# Designing a minibinder for ribosomal protein uS15

The target is small ribosomal subunit protein uS15 from Alphaproteobacteria.

Target sequence: MSQIAPHRREAKTAVIKDNATKSNDTGSPEVQIAVLTHRINELTEHFKAHKKDNHSRRGLLKMVSQRRQLLDYVKAKDNARYQKIIEKNGIRR

Starting binder sequence: GEVERAIAEIKRLIRRLEAGEISANETFIAMVKVTLENPDGRVIRAVEDALPVIFKYAAIEKAQQ

Every structure and binding outcome here is a computed prediction, with no experimental measurement behind it.

## The contact faces of helices 2 and 3

The first mutant carries F28E, which replaces a phenylalanine in binder helix 2 that rests against the target's Phe47, Arg57 and Leu60. Briefly, what does that do to binding? It is predicted to impair it. No reliable bound arrangement emerges, plausibly because a charged carboxylate is a poor partner for a largely nonpolar patch. The starting design remains the template, meaning the best design so far, on which each new mutant is built.

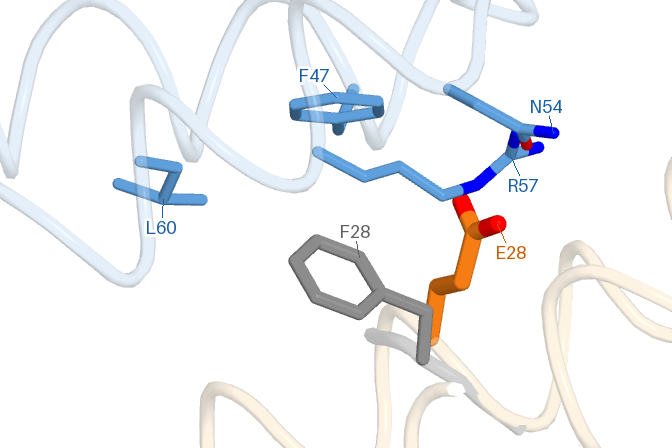
F28E overlaid on the template's pose, with the old side chain in gray, the new one in orange and target residues Phe47, Asn54, Arg57 and Leu60 in blue. In every panel, a dashed line is a polar contact in that particular model; the text counts only contacts that most of the models share.

F28M/I54L changes the same phenylalanine along with Ile54 of binder helix 3, which only grazes the target's Arg57. What is the effect on binding? Negative, by prediction. The mutant cannot be placed on the target with confidence. Flexible methionine may be a poor stand-in for a flat ring, though the substitution at position 54 could also contribute.

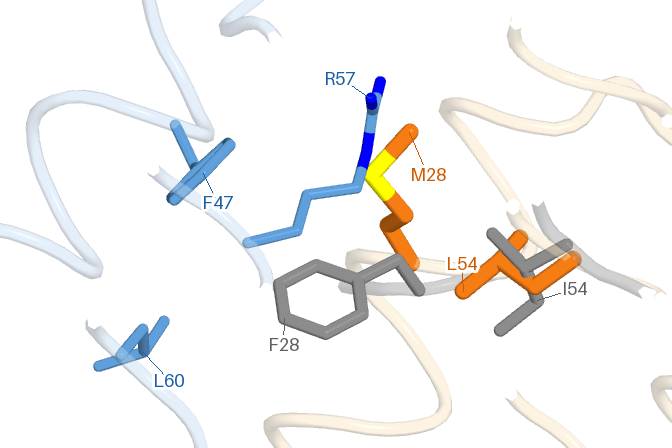
F28M/I54L overlaid on the template's pose, near target residues Phe47, Arg57 and Leu60.

Leu36, in binder helix 2, lightly brushes the target's Ile40 and Arg67. Does L36K disrupt the association? Yes, the modelled association is disrupted, and no dependable complex results. Such faint original contacts do little to explain the loss, although a positive lysine might be repelled by that nearby arginine.

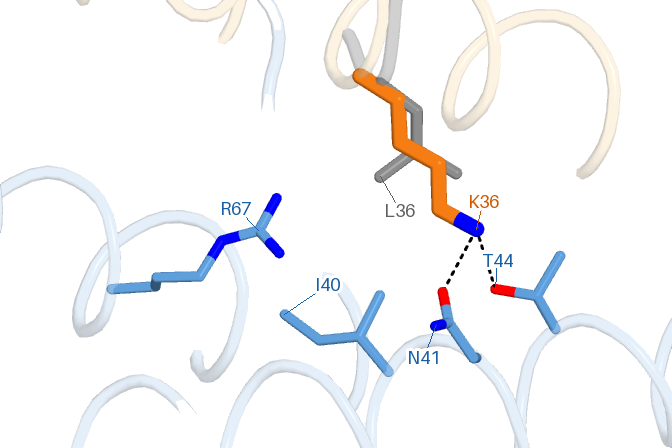
L36K with target residues Ile40, Asn41, Thr44 and Arg67.

I54W/F55N alters neighbours in binder helix 3: Ile54, at the fringe of the target's Arg57, and Phe55, which lies across the target's Asn54, Arg57 and Arg58. Would you estimate that the pair strengthens, weakens or preserves binding? It weakens it, by the computed estimate, and leaves the binder's position uncertain. Asparagine may cover the arginines' hydrocarbon stems poorly, or tryptophan may crowd the site; this mutant cannot separate the two.

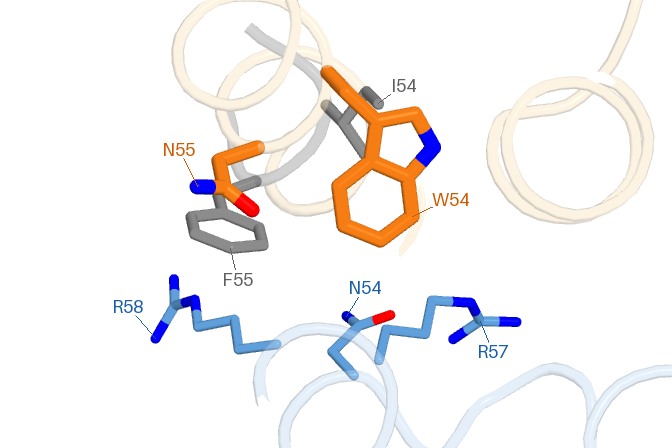
I54W/F55N with target residues Asn54, Arg57 and Arg58.

F28Y/E48Q involves both helices. The binder's Phe28 sits on the target's Phe47, Arg57 and Leu60, while its Glu48 touches the target's Leu61 and hydrogen-bonds to Ser65. Can this mutant out-bind the template? Yes, it is predicted to, and it becomes the new template.

Binder Tyr28 keeps the ring's contacts and adds a hydrogen bond to the backbone of target Arg57. Binder Gln48 stays against target Leu61 without the bond to Ser65. Elsewhere, the binder's Ile29 and Leu51 reach the target's Lys48 and Arg58, respectively. The added bond or the broader packing could explain the gain, but neither substitution can be credited alone.

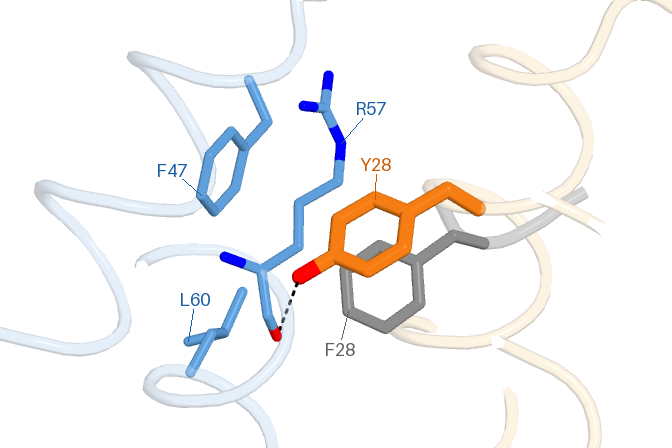
F28Y with target residues Phe47, Arg57 and Leu60.

The binder's new Gln48 leans on the target's Leu61. In short, what does Q48M do to binding? It has essentially no predicted effect, so the template keeps glutamine. Methionine touches the target's Lys62 as well as Leu61, which suggests that the position accepts a flexible side chain whether polar or not, and that an extra contact need not bring a benefit.

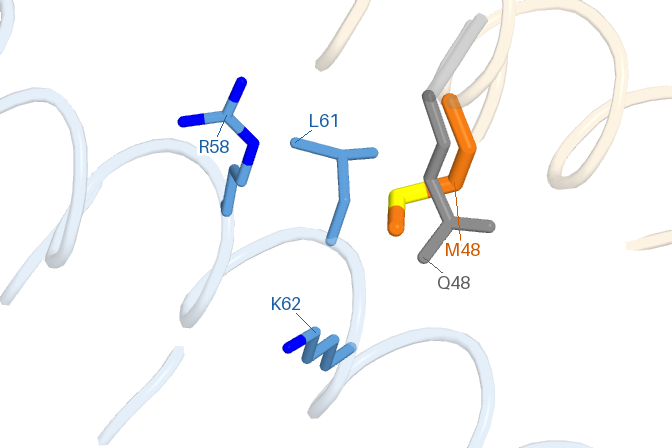
Q48M with target residues Arg58, Leu61 and Lys62.

## The ends of the interface and the patch around target Phe47

N25F/Q48Y puts rings in place of two binder amides. Asn25, in helix 2, hydrogen-bonds to the target's Arg57 and the backbone of its Phe47, and Gln48 meets the target's Leu61. How would you sum up the effect on binding? Strongly negative, the prediction says. No convincing docked structure is found. Phenylalanine cannot make asparagine's side-chain hydrogen bonds, and either ring might be too bulky, so the cause could lie at either position.

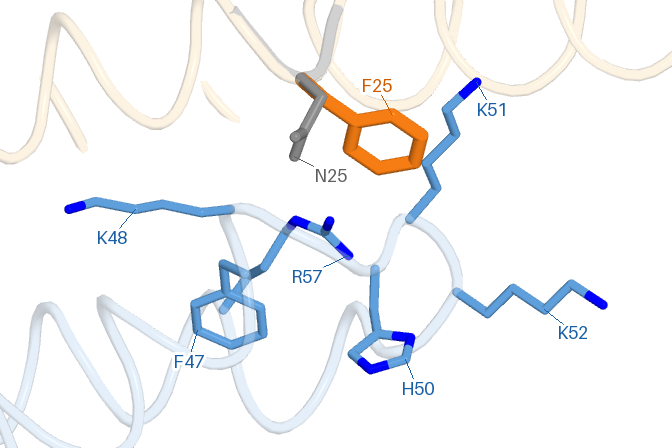
N25F overlaid on the template's pose, among target residues including Phe47, His50, Lys51 and Arg57.

Gly41, in binder helix 3, has no lasting contact with the target. Does G41R disrupt the association? No, association is predicted to improve, and the substitution joins the template. The arginine lies along the target's Arg68 and Gln69 and forms a salt bridge with Asp72. These contacts may help, but so may simply replacing glycine, whose flexibility tends to destabilize a helix.

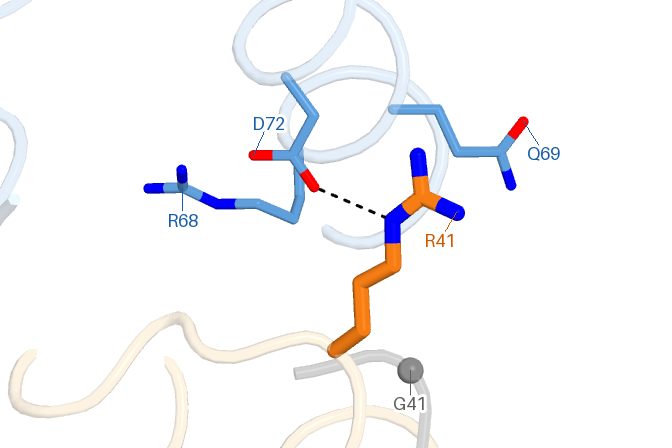
G41R with target residues Arg68, Gln69 and Asp72.

In binder helix 2, Ile29 nestles against the target's Phe47. What is your best guess: does I29Y strengthen, weaken or preserve binding? It weakens it greatly, by this estimate. The tyrosine touches both Phe47 and Lys48 of the target, but the surrounding contacts shift. Binder Asn25 trades its hydrogen bonds to target His50 and the Phe47 backbone for one to the Lys51 backbone. Binder Tyr28 loses target Leu60, although binder Leu51 gains target Leu61. The larger side chain probably nudges helix 2 out of its preferred seat.

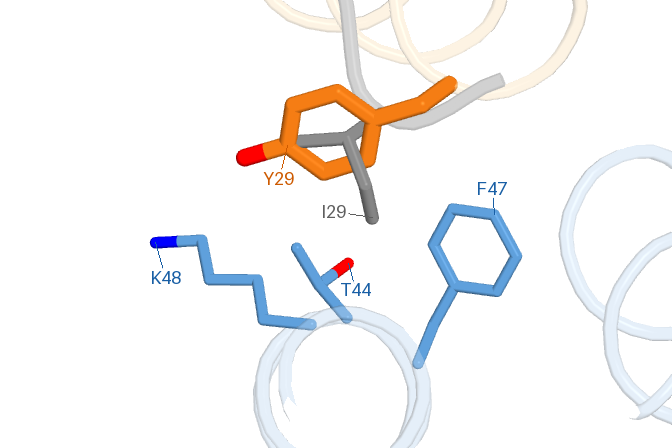
I29Y with target residues Thr44, Phe47 and Lys48.

R41K/F55S changes widely separated parts of binder helix 3. Arg41 contacts the target's Arg68 and Gln69 and pairs with Asp72, while Phe55 covers the target's Asn54, Arg57 and Arg58. Can this mutant bind better than the template? No, it falls short in the prediction.

The lysine scarcely reaches target Arg68 and makes no salt bridge, and the serine offers a hydrogen bond to target Asn54 in place of the ring's packing. Binder Asn25 also loses its bonds to target His50 and Arg57, while binder Leu51 and Ile54 gain some packing. Reduced coverage of the target is a plausible cause, with each substitution's share unknown.

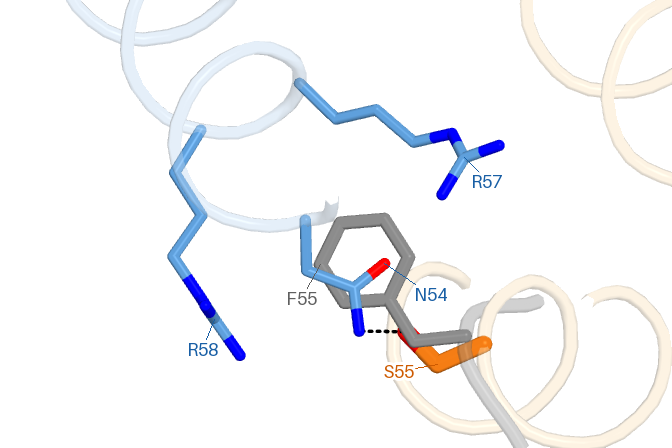
F55S with target residues Asn54, Arg57 and Arg58.

In the current template, binder Asn25 rests on the target's His50 and hydrogen-bonds to it, to Arg57 and to the backbone of Phe47. Briefly, how does N25S affect binding? It sharply impairs predicted binding. Serine still bonds to target Arg57 and finds the backbone of Lys51, but lets go of Phe47 and His50. Binder Tyr28 slips off target Leu60 and Leu61, and new contacts elsewhere, including a backbone hydrogen bond from binder Glu37 to target Arg92, do not compensate. Serine seems too short to reproduce the amide's network.

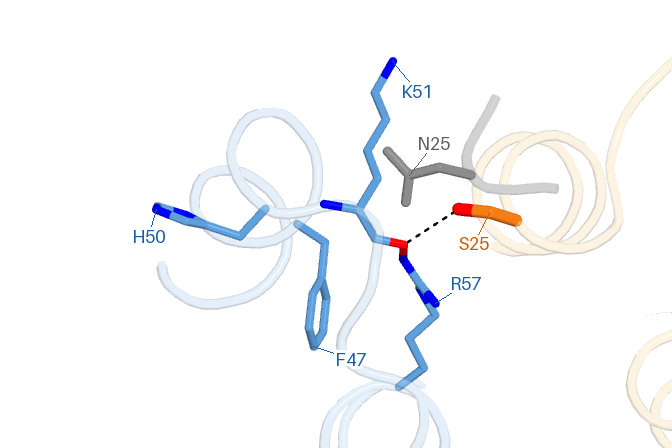
N25S with target residues Phe47, His50, Lys51 and Arg57.

The binder's Tyr28 fits against the target's Phe47, Arg57, Leu60 and Leu61 and bonds to the Arg57 backbone. In a word or two, what is the effect of Y28Q on binding? Very negative, as computed. The mutant has no well-defined binding position. Glutamine can form hydrogen bonds too, so the missing ingredient is probably the broad nonpolar face of the ring.

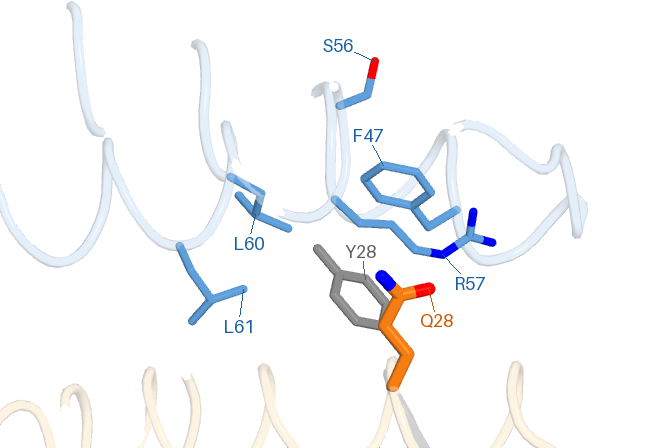
Y28Q overlaid on the template's pose, near target residues Phe47, Ser56, Arg57, Leu60 and Leu61.

## The middle of helix 3

Val47, midway along binder helix 3, presses on the target's Leu61. Does V47A disrupt the association? No, the modelled association is promoted, and alanine is carried forward in the template. It still touches target Leu61, which now meets binder Leu51 and no longer binder Tyr28, while binder Asn25 loses its bond to the target's Phe47 backbone. These exchanges do not clearly explain the gain. A smaller side chain may let the helices settle together, and alanine also favors helical structure more than valine does.

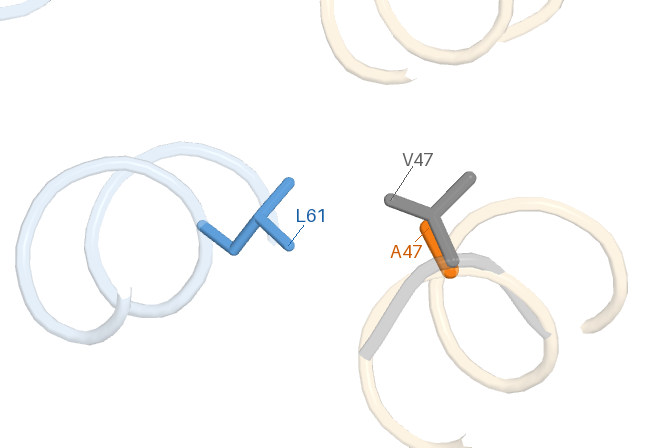
V47A with target residue Leu61.

Asp49, in the same binder helix, makes no consistent contact with the target. Would you expect D49E to strengthen, weaken or preserve binding? It roughly preserves it, by prediction, and the template is unchanged. Glutamate likewise stays clear of the target, so a slightly longer side chain of the same charge presumably has little to alter.

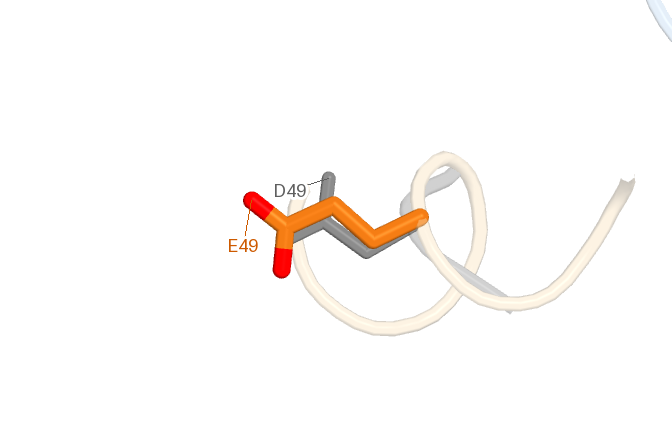
D49E, with no target residue near enough to be drawn.

The binder's Ala47 and Gln48 both touch the target's Leu61. Can A47R/Q48Y out-bind the template? No, it is predicted to fall far short, with no trustworthy placement on the target. A long, charged arginine probably fits badly where alanine meets leucine. However, Q48Y also features in the poorly faring N25F/Q48Y and is never tested alone, so the tyrosine may be responsible as well.

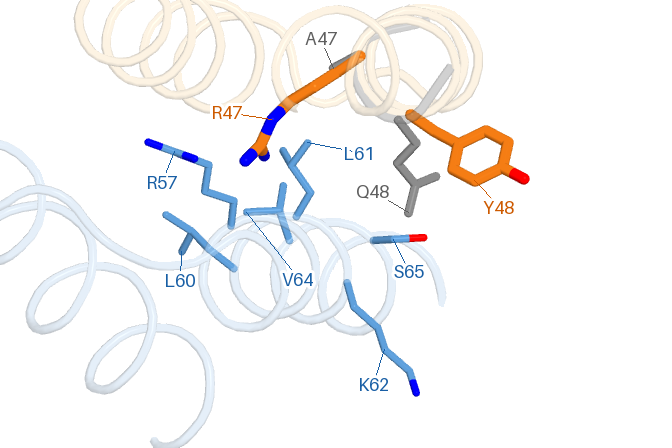
A47R/Q48Y overlaid on the template's pose, among target residues including Leu60, Leu61, Val64 and Ser65.

## Around target Arg57 and Arg68

Binder Tyr28 now contacts the target's Phe47, Arg57 and Leu60, with its bond to the Arg57 backbone intact. Put briefly, what does Y28I do to binding? It is expected to impair it severely. Of those target partners, isoleucine keeps only Arg57. Farther away, binder Pro39 parts from target Arg92, and binder Arg41 from target Gln69. Hydrophobicity alone appears insufficient, since a short, branched side chain does not span the patch as a ring does.

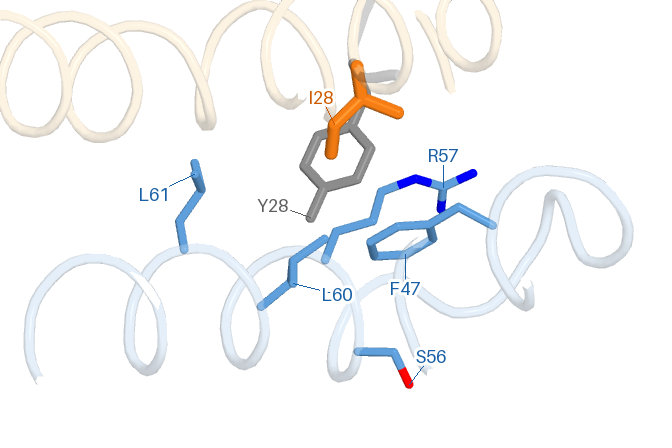
Y28I with target residues Phe47, Ser56, Arg57, Leu60 and Leu61.

N25K/F55T replaces binder Asn25, here hydrogen-bonded to target Arg57, and binder Phe55, spread over target Asn54, Arg57 and Arg58. What verdict describes the effect on binding? Negative, according to the prediction. The lysine rests on target Asn54 with no bond to Arg57, and the threonine exchanges the ring's packing for a hydrogen bond to target Arg58. Binder Tyr28 shifts from target Leu60 to Leu61, and binder Arg41 loses packing against target Gln69 and Asp72. Either substitution might unsettle the fit around target Arg57, which both original residues touch.

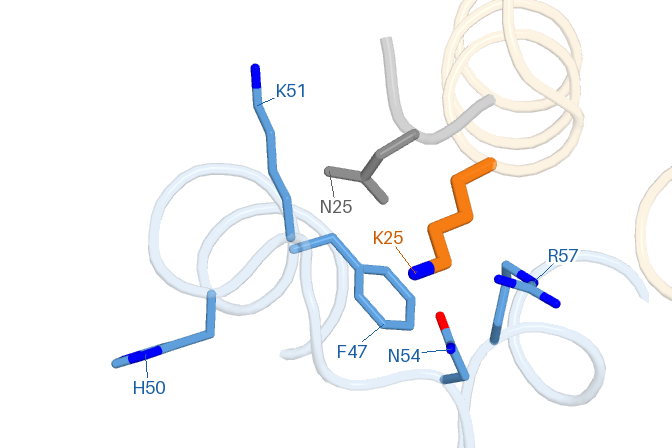
N25K with target residues Phe47, His50, Lys51, Asn54 and Arg57.

F28 is also reachable again through Y28F/F55L, which changes both binder rings beside target Arg57. Tyr28 touches that arginine, bonds to its backbone and meets target Phe47 and Leu60, while Phe55 covers it along with target Asn54 and Arg58. Does the pair disrupt the association? No, the predicted association is stronger, and this mutant becomes the template.

Binder Phe28 keeps the packing without the hydrogen bond. Binder Leu55 retains its predecessor's partners and adds a hydrogen bond from its own backbone to target Asn54. Leucine may allow a closer approach, though its contribution is not isolated. The tyrosine hydroxyl appears dispensable, at least in this combination.

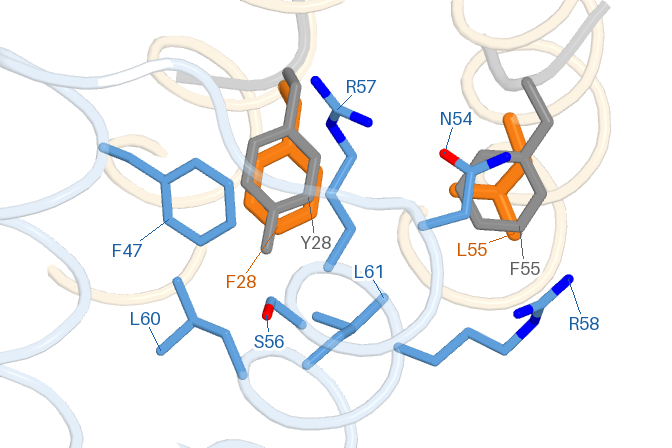
Y28F/F55L among target residues including Phe47, Asn54, Arg57, Arg58 and Leu60.

Binder Arg41 lies against the target's Arg68 and Asp72, forming a salt bridge with the latter. By your estimate, does R41Y strengthen, weaken or preserve binding? It leaves computed binding about the same, so arginine stays. Tyrosine only skims those target residues, which suggests that the salt bridge is not essential. The earlier benefit of G41R may owe as much to removing glycine as to adding a charge.

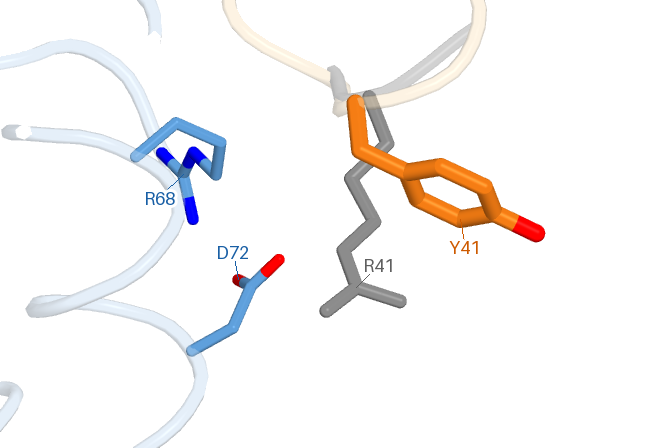
R41Y with target residues Arg68 and Asp72.

## The whole interface

The best design overall is the template produced by Y28F/F55L. With position 28 back to phenylalanine, it differs from the start by G41R/V47A/E48Q/F55L. It is predicted to bind far better than the starting design, and its interface is modelled with confidence.

Final binder sequence: GEVERAIAEIKRLIRRLEAGEISANETFIAMVKVTLENPDRRVIRAAQDALPVILKYAAIEKAQQ

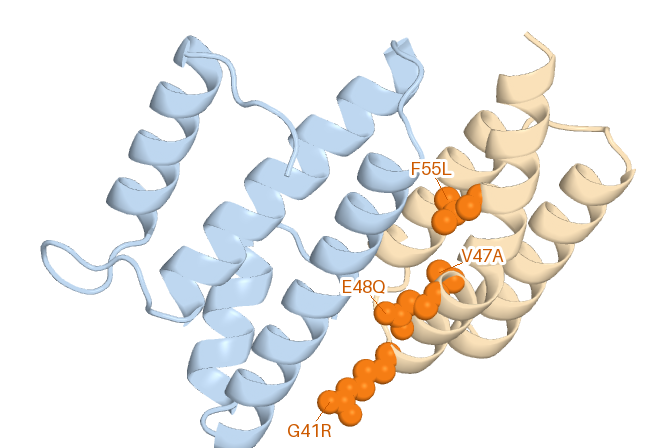
The final complex, with the target in pale blue, the binder in pale orange and the side chains that differ from the start as orange spheres.

On binder helix 2, the predictions favor phenylalanine or tyrosine at position 28, spanning the target's Phe47, Arg57 and Leu60. Glutamate, glutamine and isoleucine each do worse there. They also favor asparagine at 25, for its hydrogen bonds to target Arg57 and the Phe47 backbone, and isoleucine over bulky tyrosine at 29. Leucine is preferred to lysine at 36.

On binder helix 3, they favor a small alanine at 47 and a flexible glutamine or methionine at 48, both against target Leu61. Position 55 appears to need a sizeable nonpolar side chain over target Asn54, Arg57 and Arg58, although it is only ever changed alongside another position. At 41, arginine is preferred to glycine, and tyrosine serves about as well. The binder's Val32, Pro39, Ile44 and Leu51 complete the packing, but their alternatives are untested.

Overall, the predictions favor a closely fitting nonpolar face with well-placed hydrogen bonds at its edge. They argue against giving up the ring at binder position 28 or shortening the amide at 25 and, less certainly, against small polar residues at 55 or bulky ones crowding the target's Leu61.